A nanobody against a Eubacteriales toxin C-terminal domain-containing protein

How can one binding surface suit a patch of lysines and arginines interspersed with aromatic rings, amides and aspartates? Polar groups that give up water need new partners, while rings need close nonpolar contact. This is the problem posed by a site, formed mostly of loops, on a toxin C-terminal domain-containing protein from Eubacteriales. The structures and binding effects described here are a model's estimates, presumably reasonable but never measured.

Target sequence: MTKQRQIRIKYTNKEIKQVAAELGHTLTNYRTFNDQLIFTDGKNFISHDIDQHNGGFWKVAKSVKKLNSKDKRYGTFSRDLKTRIGG

Starting nanobody sequence: QVQLVESGGGLVQAGGSLRLSCAASGRDVSTYNYGWFRQAPGKERDIVAAINWDGGDTYYADSVKGRFTISRDNAKNTVYLQMNSLKPEDTAVYYCNARDGRYGGEPGTSSWGQGTQVTVSS

Co-folded model of the target and the binder:
């Protein structure tokens, strides 16, 4: 029997902008290396984790450069940014 | 200012392979993020694969995972897309993209090549 793959919810850029705005984050004019929108609250930078292997919603870092490096970002976080899911 | 020239496209039968090259020239090109995008007629340009500025992170669209591999050779300032097990739905113009988002303080900008056609026949 083939193991059924978990279906990931695919979010549009409009939906991601709404979620970011609810979290007090504003759109920047930067993009991640994999072409995702980048938002900031003035302290941190976030982008949606479209490769949601662990169920994480946001990648989070202190800068755009660090957001574009898995070794240098804070990790992946829940939709509400309150829980670190992974690296 | 980064200039990108794609090559390696062509006509190939389903199940075949191609290797695309993107030669980058300009200041600090070894420190940029790179991606491959593709666009079929009447469709939007979609990301296929990407590699980050330090080479430690890659991304693949679900439709190409396990078949395509992105890599970079900083000595040659060239980014590659190895495409294996090609399918007719991979038919598109493939574009290389360079993005300067590494240093945080500069606006997110991108440079595009002019594209290379890949046609996969059944």

Numbering runs sequentially along each chain, without an antibody scheme. Every edit is in the binder, and each variant is compared with the current lead, initially the starting nanobody.

Is p.Ala50His, in CDR2, tolerated without loss of affinity?

Prediction: No, much affinity is lost. Ala50 rests against target Phe33 and Asn34, whereas the histidine variant has no reliable modelled pose. A polar ring may be too bulky for a space that suits a methyl group.

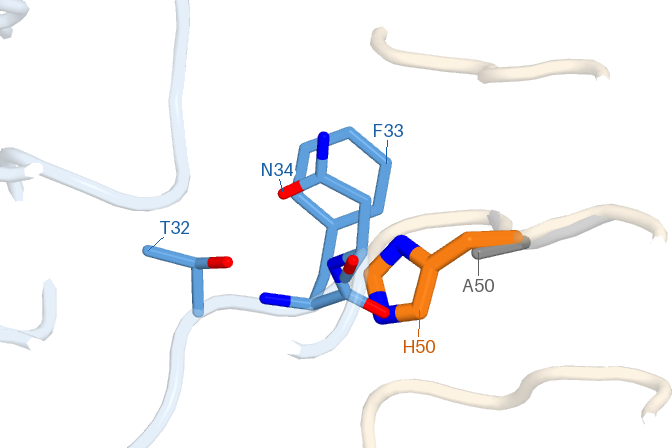
The p.Ala50His variant is overlaid on the earlier pose near target Thr32, Phe33 and Asn34, with the old side chain gray, the new one orange and target residues blue. Dashes in these pictures mark polar contacts in a single prediction; some don't hold up in repeat predictions, and the text doesn't count them.

How does the CDR3 variant p.Gly105Tyr compare with the current lead in affinity?

Prediction: It matches the lead closely and is not kept. The glycine backbone hydrogen-bonds to target Tyr30. Tyrosine instead lies against target Arg31 and bonds to it backbone to backbone, apparently an even trade.

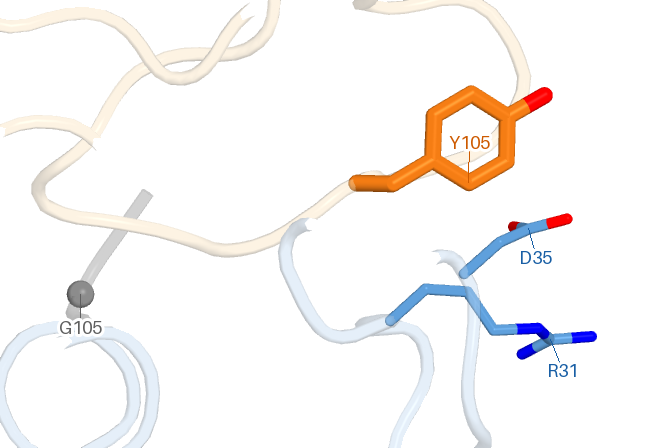
The p.Gly105Tyr edit is shown near target Arg31 and Asp35, with the old binder overlaid on the new pose.

Does p.Arg99Tyr, in CDR3, leave binding intact?

Prediction: No, it severely impairs binding. Arg99 packs and forms a salt bridge with target Asp35, despite the like charge of target Arg31 nearby. With tyrosine, the complex cannot be placed with confidence, probably because a neutral ring cannot replace that ion pair.

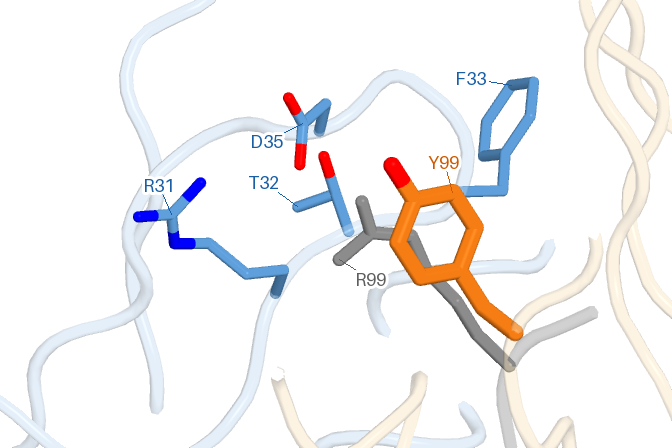
Target Arg31, Thr32, Phe33 and Asp35 accompany the p.Arg99Tyr edit.

Does the CDR2 variant p.Asp54Ile retain less affinity than the current lead?

Prediction: Yes, far less. Asp54 hydrogen-bonds to target Ser69, and no dependable pose emerges with isoleucine. A hydrocarbon side chain cannot accept that bond and is likely ill suited to such polar surroundings.

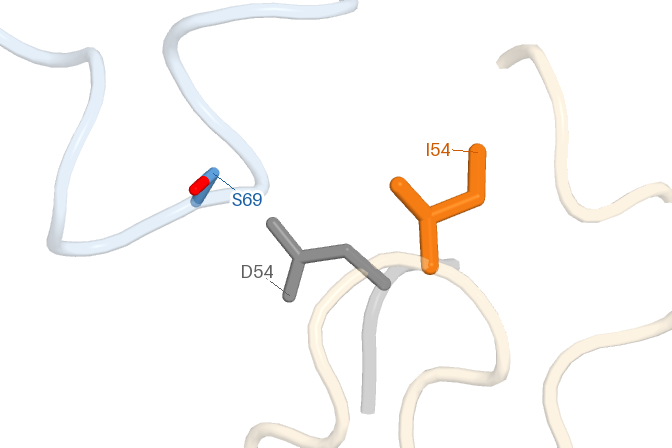
The p.Asp54Ile edit appears beside target Ser69.

Is p.Asp57Glu, in CDR2, tolerated without loss of affinity?

Prediction: Yes, and affinity even improves. Asp57 lies against target Phe33 and Lys70 and pairs with Arg73. Glutamate keeps the Phe33 and Arg73 contacts, adds a salt bridge to target Lys59, and exchanges packing on Lys70 for a hydrogen bond to its backbone. The extra methylene seems to bring the charge within reach of more partners, although binder Ala50 slips off target Asn34. This variant becomes the current lead.

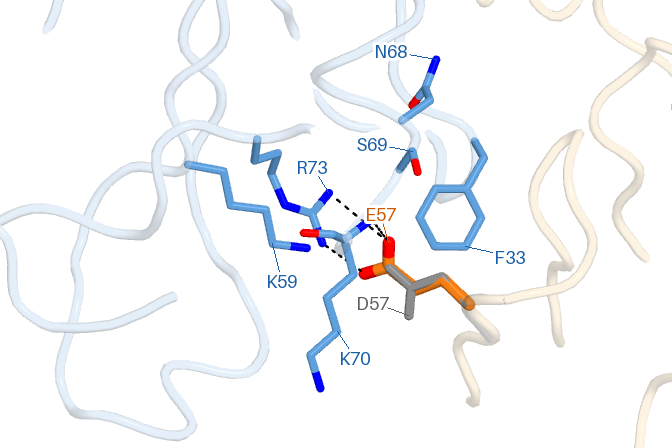
The p.Asp57Glu edit is drawn with target residues including Phe33, Lys59, Lys70 and Arg73.

Where does the CDR3 variant p.Arg102Asp stand against the current lead?

Prediction: It outperforms the lead and replaces it. Arginine only grazes target Val64 and Lys65, and aspartate just brushes these and Ser63. Elsewhere, binder Pro107 settles against target Tyr30. Such light contacts explain little, but reversing the charge plausibly suits the lysine-rich surface.

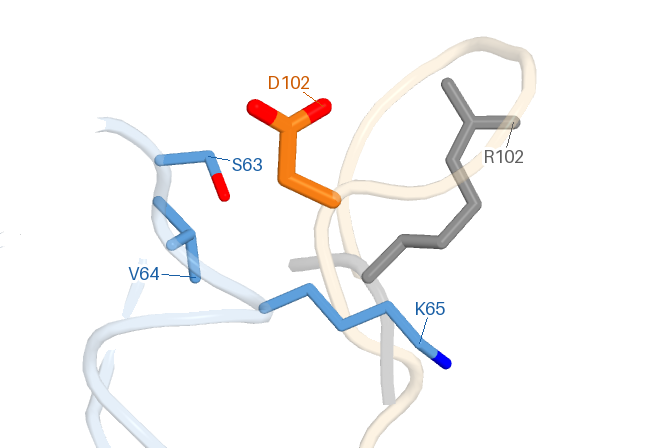
Target Ser63, Val64 and Lys65 are shown with p.Arg102Asp.

Does binding survive p.Pro107Asn, in CDR3?

Prediction: Yes, essentially untouched, and the lead stays. Proline's packing against target Tyr30 gives way to a faint contact between asparagine and target Asn29. That packing evidently contributes little.

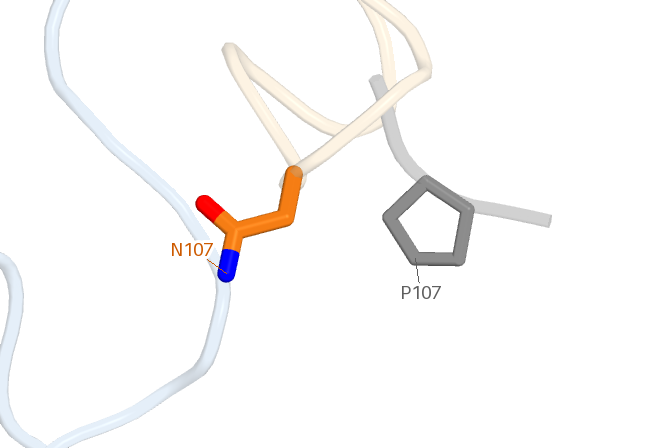
The p.Pro107Asn edit is shown with the old binder overlaid on the new pose and no target residue close enough to draw.

Does the CDR2 variant p.Ala50Asp hold less affinity than the current lead?

Prediction: Yes, much less. Alanine sits by target Phe33 and Asn34, while aspartate leaves the pose unresolved. Burying a charge there is probably costly. Histidine and aspartate are both larger and more polar than alanine, so size and polarity cannot be separated as causes.

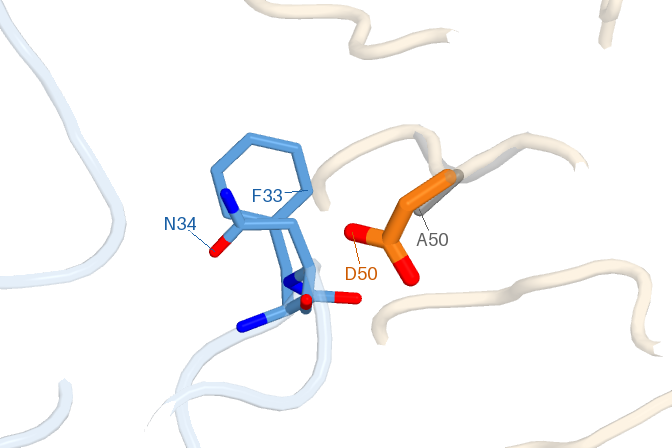
The p.Ala50Asp variant is overlaid on the earlier pose beside target Phe33 and Asn34.

Is p.Tyr59Ser, in CDR2, tolerated without loss of affinity?

Prediction: Yes, with affinity about unchanged, so it is not adopted. Tyrosine covers target Phe33, Asn34 and Ile50. Serine gives up Ile50 but still meets the others and hydrogen-bonds to Asn34. Binder Trp53 also gains a bond to the target Asn68 backbone, and CDR3 contacts shift. The new polar contacts may offset the missing ring.

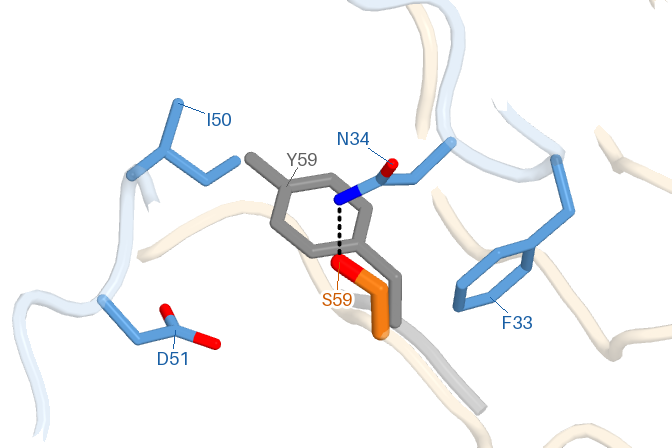
The p.Tyr59Ser edit is drawn with target Phe33, Asn34, Ile50 and Asp51.

How does the affinity of the CDR2 variant p.Asn52Asp compare with the current lead's?

Prediction: It falls far short. Asn52 rests on target Phe33 and hydrogen-bonds to the backbone of target Asn68, but aspartate yields no credible pose. Though nearly the same shape, it is charged and lacks the amide's hydrogen-bond donor, which the backbone probably needs.

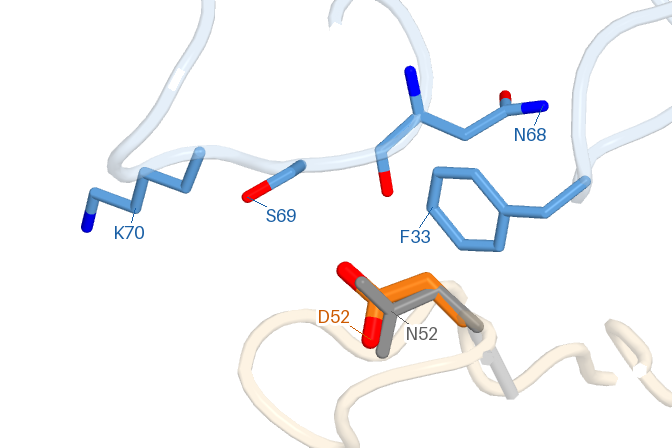
Target Phe33, Asn68, Ser69 and Lys70 appear with p.Asn52Asp.

Does p.Tyr59Trp, in CDR2, leave binding intact?

Prediction: Yes, and it improves binding. Tryptophan preserves tyrosine's packing on target Phe33, Asn34 and Ile50 and adds a hydrogen bond to target Asp51. Binder Tyr103 takes over from Pro107 against target Tyr30, while binder Asp62 comes near the like-charged Asp51. Given the serine result, the benefit may lie in combining broad packing with a hydrogen bond. This variant is now the current lead.

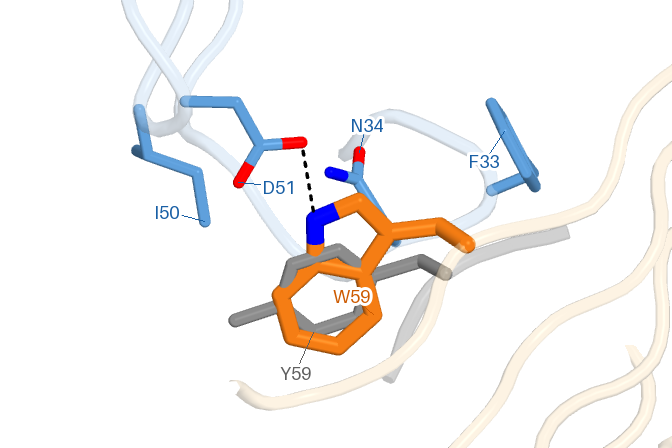
The p.Tyr59Trp edit is shown near target Phe33, Asn34, Ile50 and Asp51.

Made in this lead, does the CDR3 edit p.Pro107Asn leave less affinity?

Prediction: No, about the same remains, and the edit is set aside. Proline now rests on target Asn29, whereas asparagine merely skims Asn29 and Tyr30. The position again appears peripheral.

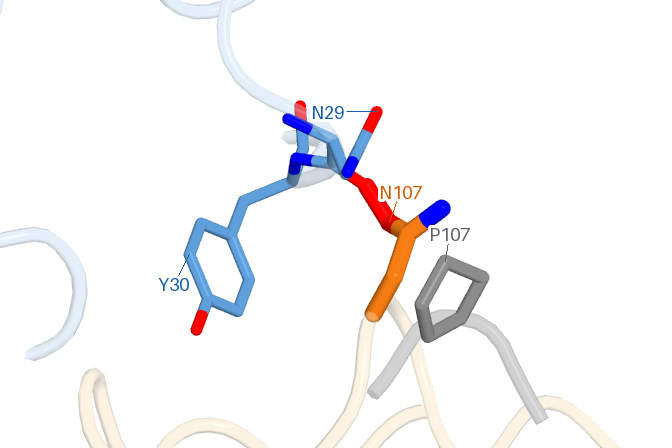
Target Asn29 and Tyr30 are drawn with p.Pro107Asn.

Is p.Tyr103Asp, in CDR3, tolerated without loss of affinity?

Prediction: Yes, affinity is roughly unchanged, and the lead stands. Tyrosine lies against target Tyr30, which aspartate scarcely reaches. Binder Arg99 gains a hydrogen bond to the target Thr32 backbone, so the ring contact is either minor or compensated.

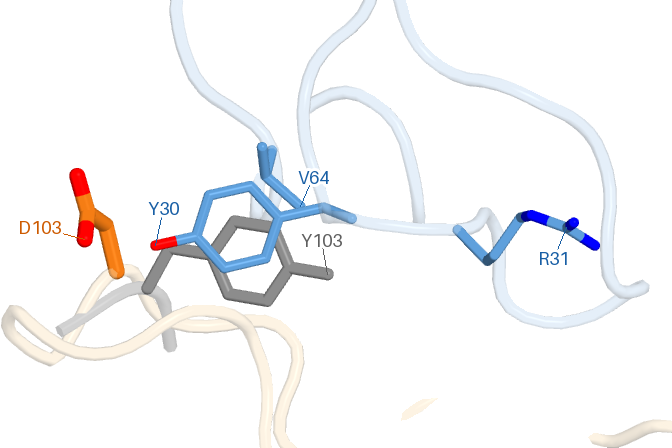
The p.Tyr103Asp edit appears with target Tyr30, Arg31 and Val64.

How does the CDR1 variant p.Asn33Gln fare against the current lead?

Prediction: It falls well below it. Both amides contact target Phe33, and binder Pro107 regains target Tyr30. However, binder Trp53 loses its packing on target Asn68, and binder Asp54 loses both its hydrogen bond to target Ser69 and a salt bridge to target Lys72. The longer side chain seems to disturb how CDR2 sits.

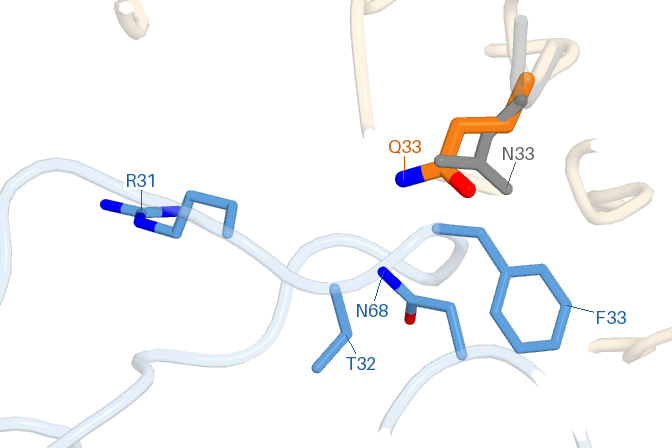
The p.Asn33Gln edit is drawn with target Arg31, Thr32, Phe33 and Asn68.

Does p.Tyr103Trp, in CDR3, preserve binding?

Prediction: Yes, with little change, and it is not carried forward. Either ring lies against target Tyr30. Binder Arg99 gains a bond to the target Thr32 backbone, while binder Asp62 loses a salt bridge to target Lys10. Taken with the aspartate result, this suggests a permissive position.

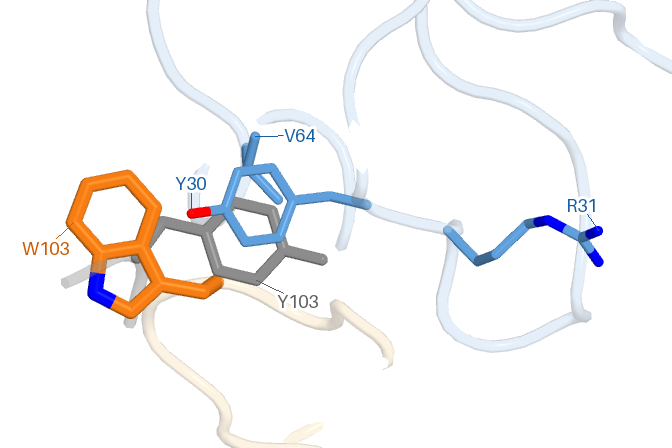
Target Tyr30, Arg31 and Val64 accompany p.Tyr103Trp.

Does the CDR2 variant p.Asn52Ile retain less affinity than the current lead?

Prediction: Yes, far less. Isoleucine hardly meets target Phe33 and cannot make asparagine's bond to the target Asn68 backbone. Neighbouring binder Trp53 loses its bond to the target Lys65 backbone and its packing on Asn68 and Ser69. Neither isoleucine nor aspartate offers a side-chain donor, which supports an anchoring role for the amide.

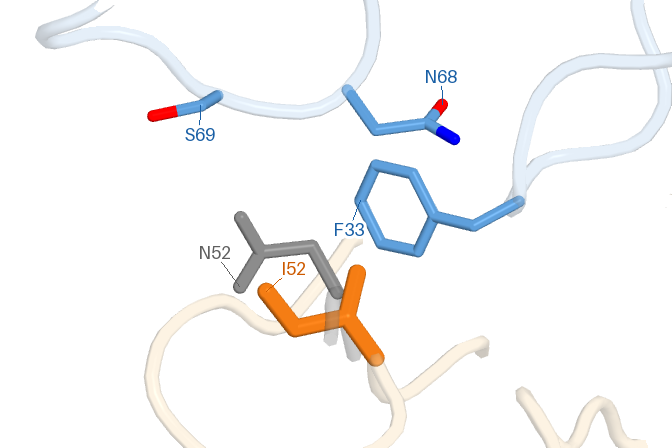
The p.Asn52Ile edit is shown beside target Phe33, Asn68 and Ser69.

The best design overall carries p.Asp57Glu, p.Tyr59Trp and p.Arg102Asp. It is predicted to bind far better than the starting nanobody, with moderate confidence in the modelled interface.

Final nanobody sequence: QVQLVESGGGLVQAGGSLRLSCAASGRDVSTYNYGWFRQAPGKERDIVAAINWDGGETWYADSVKGRFTISRDNAKNTVYLQMNSLKPEDTAVYYCNARDGDYGGEPGTSSWGQGTQVTVSS

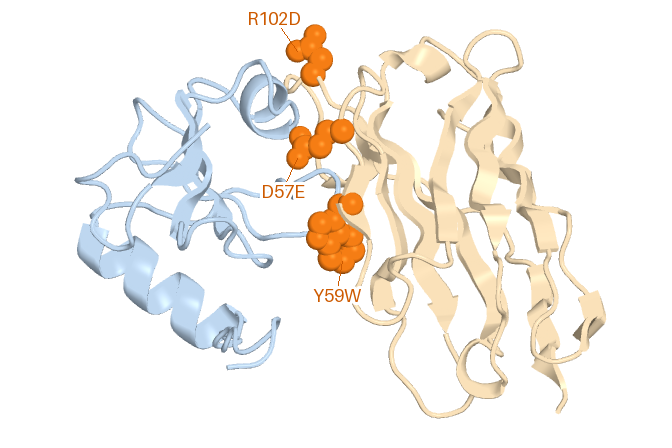
The whole final complex has the target in pale blue, the binder in pale orange and side chains that differ from the start as orange spheres.

What, then, does this target want? The predictions favor a close fit around target Phe33, with a small alanine at binder position 50, a short amide at 33 and a hydrogen-bond-donating amide at 52. Binder Trp53, though never edited, spans target Lys65, Asn68, Ser69 and Lys72. At binder position 59, tryptophan does best, combining packing with a bond to target Asp51.

The predictions also favor matched charges: binder Asp54 by target Ser69 and Lys72, Glu57 reaching target Arg73 and the Lys70 backbone, Arg99 facing target Asp35, and aspartate rather than arginine at binder position 102. Binder positions 103, 105 and 107 accept the edits tried without clear gain. The changes to avoid are larger polar groups at binder position 50, a longer amide at 33, loss of the donor at 52, and hydrophobic replacements for the charges at 54 and 99.